The target was a molybdate transport system ATP-binding protein from Succinivibrionaceae, possibly a single domain of the full protein.

Target sequence: MSLIVDIEKKLDNFTLKVSFTAGDGITAVLGASGCGKSVTLKCIAGVATPDRGRIVLNDRVLFDSEKGINLSPQKRNVGYLFQNYALFPNMTVLGNILCSVRNATSSAEKKKKAEDVITRLHLDDVKHCPVTAISGGQMQRTALARILVNDAEIIMLDEPFSALDEHLRFAVENELAGVMKCIGKTVLLVSHNRDEVYRLSSRVAVMHDGVIEYSGSREDVFKNPRTLSGARLTGVKNIAPAVKDENGEIHVPGWGMNFRDWTASDAGEITAAGLRMNELKTVKVEGSSGRFYDFVIMSVTENLFNYVVELRRKDTADALILYWQVSVDVWHWNGQREISLFVADDSLMPLRGKCEWS

Starting sequence of the 84-residue minibinder: DLFEEILELLEKIAEEHEENIDFIKSIAEFVEQYAKFLDEDNLEDIIEQLEDILDKKLDEDEVQDKLMDIVDDVQYYALMKKDN

Computed backbone of the complex, before any changes:
Amino acid sequence: MSLIVDIEKKLDNFTLKVSFTAGDGITAVLGASGCGKSVTLKCIAGVATPDRGRIVLNDRVLFDSEKGINLSPQKRNVGYLFQNYALFPNMTVLGNILCSVRNATSSAEKKKKAEDVITRLHLDDVKHCPVTAISGGQMQRTALARILVNDAEIIMLDEPFSALDEHLRFAVENELAGVMKCIGKTVLLVSHNRDEVYRLSSRVAVMHDGVIEYSGSREDVFKNPRTLSGARLTGVKNIAPAVKDENGEIHVPGWGMNFRDWTASDAGEITAAGLRMNELKTVKVEGSSGRFYDFVIMSVTENLFNYVVELRRKDTADALILYWQVSVDVWHWNGQREISLFVADDSLMPLRGKCEWS
Amino acid sequence: DLFEEILELLEKIAEEHEENIDFIKSIAEFVEQYAKFLDEDNLEDIIEQLEDILDKKLDEDEVQDKLMDIVDDVQYYALMKKDN
């Protein structure tokens, strides 16, 4: 099971230039709102036409501009979660899901398939309610249930969890992951949320301004986001200007830090460095190369399970703010104004490409 | 007009397929909700599909499946008009 996408499409604000492959399991496209994620899905579904390129699903060509192939959406056999939910307003939650069930041999089997998904998506309490009488989050889960019972060759999810309450999101995401793993179909997830991308997908494509900047395994993309936009999209909160010298040493003047470029095989000029907020440690990490640095504490915010601390590098001219996140079980603030923290060398991320600072 | 013809065809299908009456009413409301995004070619395509349902001897599950194909088409037609 595979999807191959290699397309270009001129848009008002930028040119979409997308090239990636998706196999069995969940491939995520991670990007900011308006960067071309939804247009990419519309091109695969056939509701938007690329200016040129090729789209292949399994062994079927859906679009090929050179061969003049452009299958209608109806012939592509794709399951698309529409942002407007496409629910039938005068039907119940159960009714909306039942009408989408395929491959059932009896009404009893249809009902069983629908009720199994209803239970997994926590819709039991509302399954007999009209969809006009349920919350926006319940409407979205109903629309997702309709996709889960659909027998499409690919399932495409466009921001599928954005309307769910936070306490339900994790359970619903886990159930979706389990179902998608069992069915073995290609799933394409479009999201701006790095946590759901990390939990759900095995492969990630990072999109910025209509271009896939990098794709790879989830682990590779999150360990080495490569660019400023990739770092921001994967949740790196500390980013500062950096330069690499002739000897391969990266200098970060705003943090008063230097480190060896562990990404030397990657193409492109290093222009910044990144550091995740949880990669500053109160104790040396056993077996890691790194240093302790001295900081001035600028502010402390206590949350239920952690602190978020604003730091400046001690004795560094024009020092930039560094954010440190630490569990309340690991560290306690007693009003101290200074602290020494360990940073492993491989926690400092070389970032490449042209940067817009703000 | 073409939308009124769609409603008449849906009523005829409902007369022949009693188990799907509520679903057919839902489809009429769904098409009305999206009508401003549907051009004459889209409406004529929907009419042709509804006429095909009437001409064939379909069981209630087959009618439901064919009606869902129309719902999918309406969604795709509407997305084509909103693409930019």

All complex structures were predicted, and every effect on binding was computed from them rather than measured.

The first trial, D22K, left predicted binding essentially unchanged. Asp22, in helix 2 of the binder, only grazed Asn90 of the target, and the lysine did the same. Reversing the charge probably mattered little because neither side chain was closely engaged. The starting design remained the parent sequence.

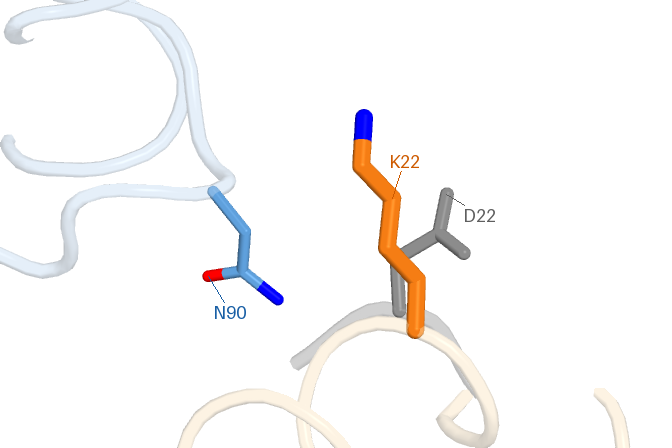
D22K near target Asn90, with the old side chain in gray, the new one in orange and target residues in blue. The close-ups each come from a single predicted structure, whose polar contacts are dashed; the description keeps to bonds found in a majority of the models.

In trial 2, E29H made no appreciable difference to computed binding. Glu29, further along helix 2, had made marginal contact with target Pro89 and Asn90, whereas the histidine had no persistent partner. So slight a contact was apparently dispensable, and the substitution was not kept.

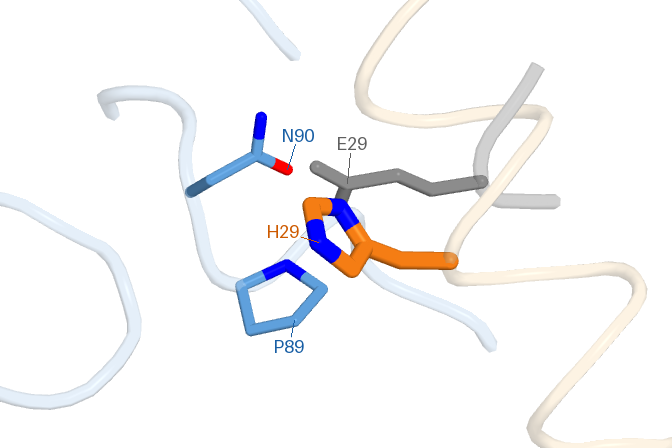
E29H beside target Pro89 and Asn90.

Trial 3 introduced Y76W, and the variant was predicted to bind more tightly. Tyr76, in helix 4 of the binder, had rested against target Val47 and Pro73. Tryptophan preserved these contacts and also reached Ala45 and Tyr80. Its larger indole ring probably covered this mostly nonpolar patch more completely, burying more hydrophobic surface. The Y76W variant became the parent sequence.

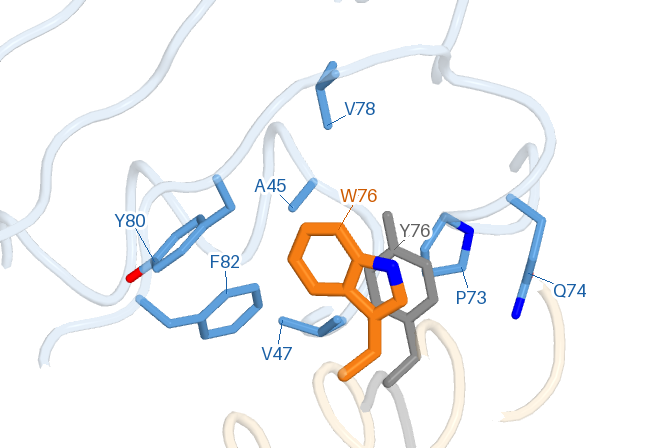
Y76W among target Ala45, Val47, Pro73, Gln74, Val78, Tyr80 and Phe82.

With S26N/D83E, in trial 4, the prediction stayed level with that for the parent sequence. Ser26 in helix 2 had lain against target Phe88 and Met91 and formed a hydrogen bond with Asn90; asparagine kept the packing but lost the bond. Near the end of helix 4, Asp83 had formed a salt bridge with target Lys42, which the longer glutamate maintained while adding side-chain packing. The two changes may each have been minor or may have offset one another. Neither was carried forward.

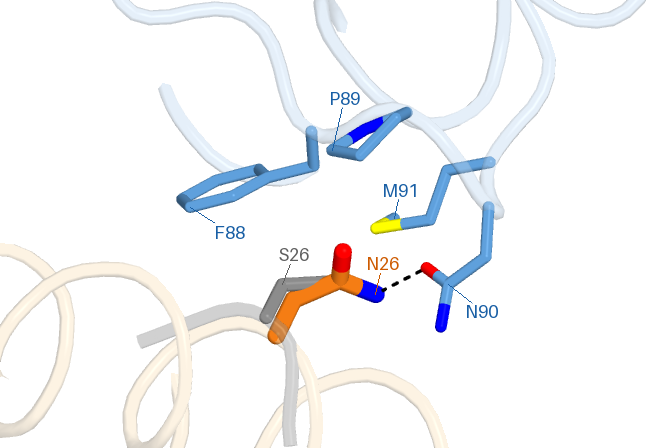
S26N with target Phe88, Pro89, Asn90 and Met91.

The predicted effect of Q64H, in trial 5, was neutral. Gln64 in helix 4 had contacted target Cys99 and formed a hydrogen bond with Lys110. Histidine stayed against Cys99 and bonded to its backbone instead of to Lys110, while binder Phe23 lost its contact with target Met91. Trading one hydrogen bond for another seemed to bring no net benefit, and Gln64 was left in place.

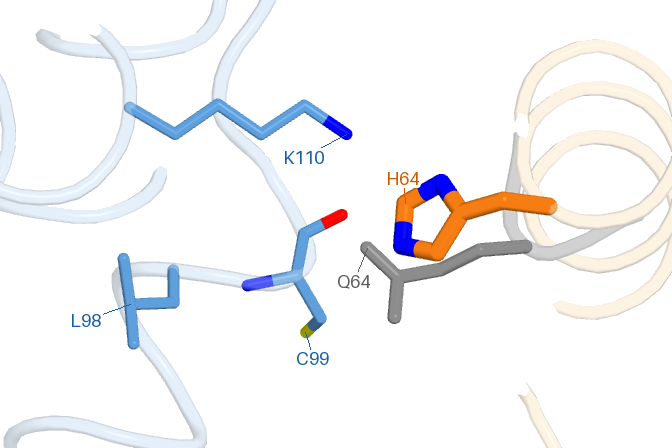
Q64H with target Leu98, Cys99 and Lys110.

In trial 6, the D61Q variant was predicted to bind about as well as the parent sequence. The salt bridge from Asp61 in helix 4 to target Lys110 gave way to a hydrogen bond from the neutral amide. One helical turn away, binder Asp65 gained packing and a salt bridge with target Arg102. Either the charge at position 61 was unimportant or the new ion pair compensated for it. The parent sequence was retained.

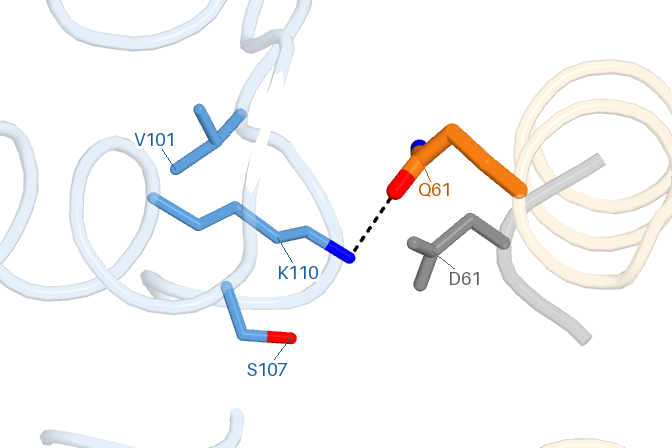
D61Q with target Val101, Ser107 and Lys110.

Trial 7 combined Q33G/D72N, and computed binding hardly moved. Gln33 in helix 2 had only brushed target Asn84, whereas Asp72 in helix 4 had formed a salt bridge with target Arg102. Neither replacement held a lasting contact. Binder Phe23 also lost its contact with target Met91, and binder Met68 its contact with target Cys99. The contacts did not explain why these losses were tolerated, although the result suggested that the Asp72 ion pair was not essential. Both substitutions were set aside.

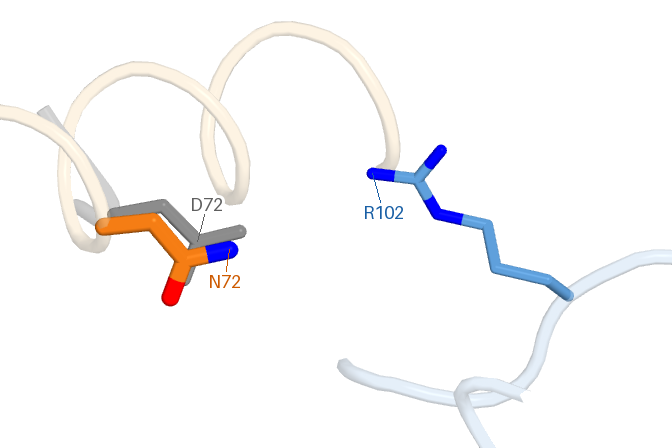
D72N beside target Arg102.

S26G, tested in trial 8, came out ahead in the prediction. The serine had packed against target Phe88 and Met91 and formed a hydrogen bond with Asn90, while glycine made only glancing contact with Phe88 and Asn90. The contacts therefore offered no direct explanation, and glycine is usually unfavorable within a helix. Removing the side chain may have let helix 2 settle differently against the target loop, but a simple size rule was not established, since the larger asparagine had been tolerated alongside D83E. S26G joined Y76W in the parent sequence.

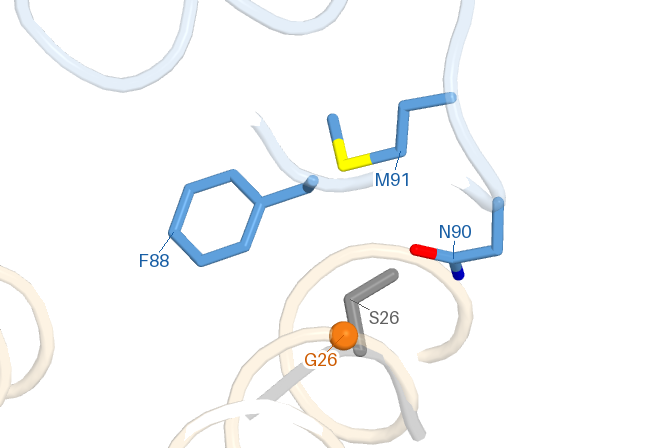
S26G with target Phe88, Asn90 and Met91.

In trial 9, D69S was predicted to bind more weakly. Asp69 in helix 4 had formed a salt bridge with target Arg102, and the short, uncharged serine found no stable partner. A salt bridge between binder Asp83 and target Lys42, absent from the parent model at this stage, reappeared but evidently did not compensate. The comparison with trial 7 suggested that Arg102 depended more on Asp69 than on Asp72, although the backgrounds differed. Asp69 was kept.

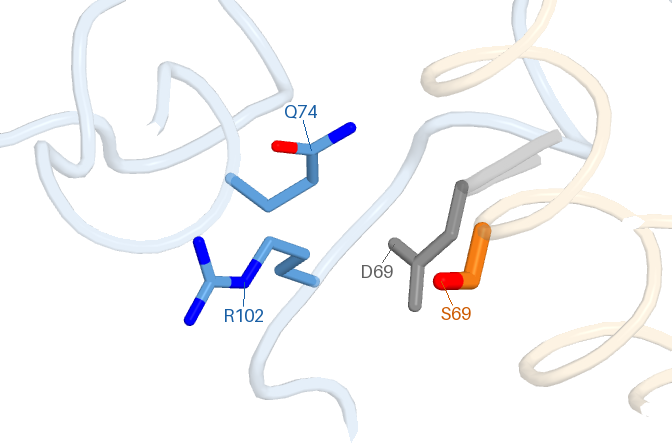
D69S with target Gln74 and Arg102.

K82Q, in trial 10, had no clear effect on predicted binding. Lys82, near the end of helix 4, had been in faint contact with target Lys42 and Asn84, and glutamine made no sustained contact. Removing a positive charge near a target lysine might have relieved repulsion, but the position was probably too peripheral for this to matter. The substitution was not adopted.

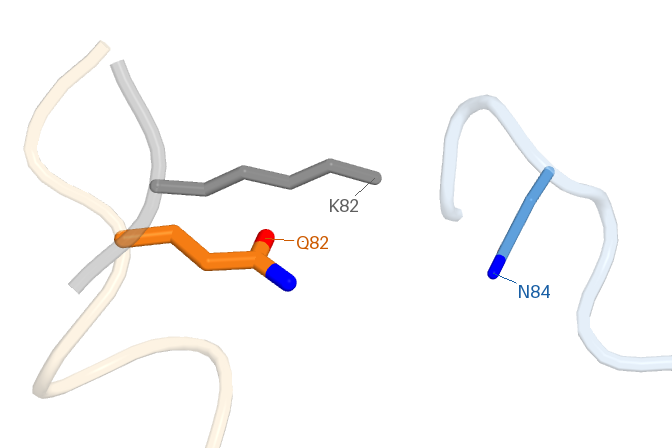
K82Q near target Asn84.

Computed binding went down with I27A/F30Y in trial 11. Both positions lay in helix 2. Ile27 had lightly touched target Phe88, a contact that alanine did not maintain, while Tyr30 lay against target Ala86 and Phe88 just as Phe30 had. The smaller alanine may have loosened the binder's own helix packing, or the tyrosine hydroxyl may have been poorly suited to a nonpolar site. Neither substitution was tested alone, so the decline could not be assigned to either, and both were discarded.

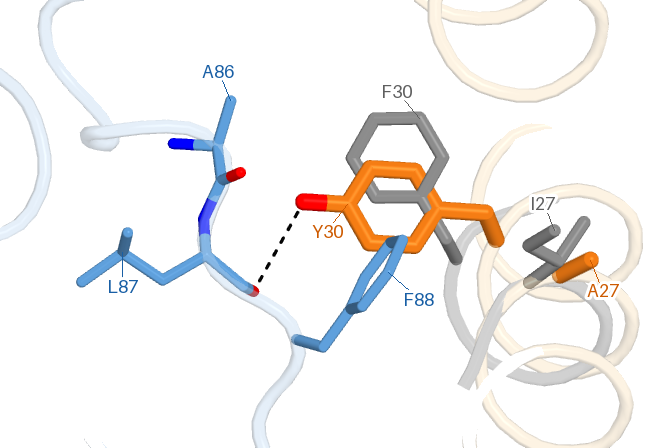
I27A/F30Y with target Ala86, Leu87 and Phe88.

Trial 12 tested K25F, which came out neither ahead nor behind in the prediction. Like the lysine it replaced in helix 2, phenylalanine merely skimmed target Asn90. The salt bridge from binder Asp83 to target Lys42 appeared again. An aromatic ring presumably offered little where it had no surface to cover, and the parent sequence was unchanged.

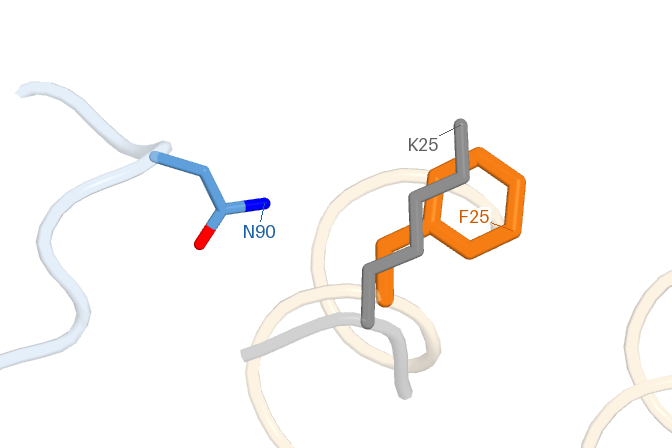
K25F near target Asn90.

For D61F/Q64N, in trial 13, the predicted effect was strongly positive. In place of the Asp61 salt bridge to target Lys110, phenylalanine spread across target Ala104, Thr105, Ser106, Ser107 and Lys110, where a loop runs into a helix. Asn64 gave up the glutamine's hydrogen bond to Lys110, stayed against target Cys99 and bonded to its backbone. Elsewhere, binder Asp65 gained a hydrogen bond to the backbone of target Asn103, and the Asp83 salt bridge to target Lys42 returned. Binder Met68 lost contact with target Phe88, as did binder Trp76 with target Pro73.

The broad surface buried by Phe61 was a plausible source of the gain, since an aromatic ring can lie against backbone and the aliphatic parts of polar side chains. His64 had also made the same contacts as Asn64 without predicted benefit. Neither substitution was isolated, however, so the improvement belonged to the pair, and both were kept.

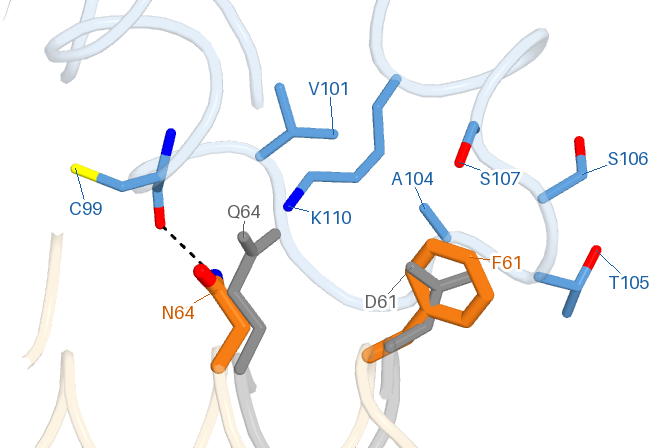
D61F/Q64N with target Cys99, Val101, Ala104, Thr105, Ser106, Ser107 and Lys110.

The best design overall carried S26G/D61F/Q64N/Y76W. It was predicted to bind far better than the starting design, and its interface was modelled with confidence.

Final sequence: DLFEEILELLEKIAEEHEENIDFIKGIAEFVEQYAKFLDEDNLEDIIEQLEDILDKKLDEFEVNDKLMDIVDDVQWYALMKKDN

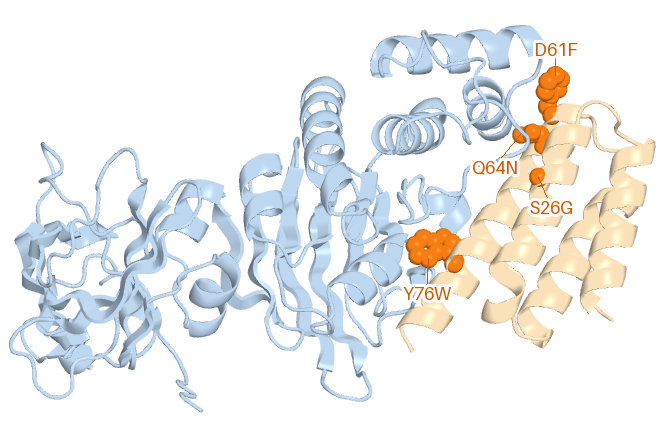
The final complex, with the target in pale blue, the binder in pale orange and the side chains that differ from the start as orange spheres.

Taken together, the predictions favored large aromatic side chains at two sites on binder helix 4. Tryptophan at position 76 covered target Ala45, Val47, Tyr80 and Phe82 in the final model, supported by binder Gln75, Leu79 and Met80. Phenylalanine at position 61 covered the target's Ala104 to Ser107 segment and Lys110, and was favored in combination with asparagine at position 64, which bonded to the backbone of target Cys99. Between these sites, the predictions favored an acidic residue at binder position 69 facing target Arg102, which binder Asp65 and Asp72 also contacted.

Target Phe88 was met by the hydrophobic binder residues Phe23, Phe30 and Val71, and target Cys99 by Phe23 and Met68. Glycine was preferred to serine at binder position 26. Binder Tyr34 formed a hydrogen bond with target Asn84, and binder Asp22 bonded to target Asn90 through its backbone. The salt bridge from binder Asp83 to target Lys42 came and went without tracking the outcome. The predictions argued against replacing Asp69 with a short neutral residue and against combining I27A with F30Y, while the substitutions tried at the peripheral binder positions 22, 25, 29 and 82 brought no computed advantage.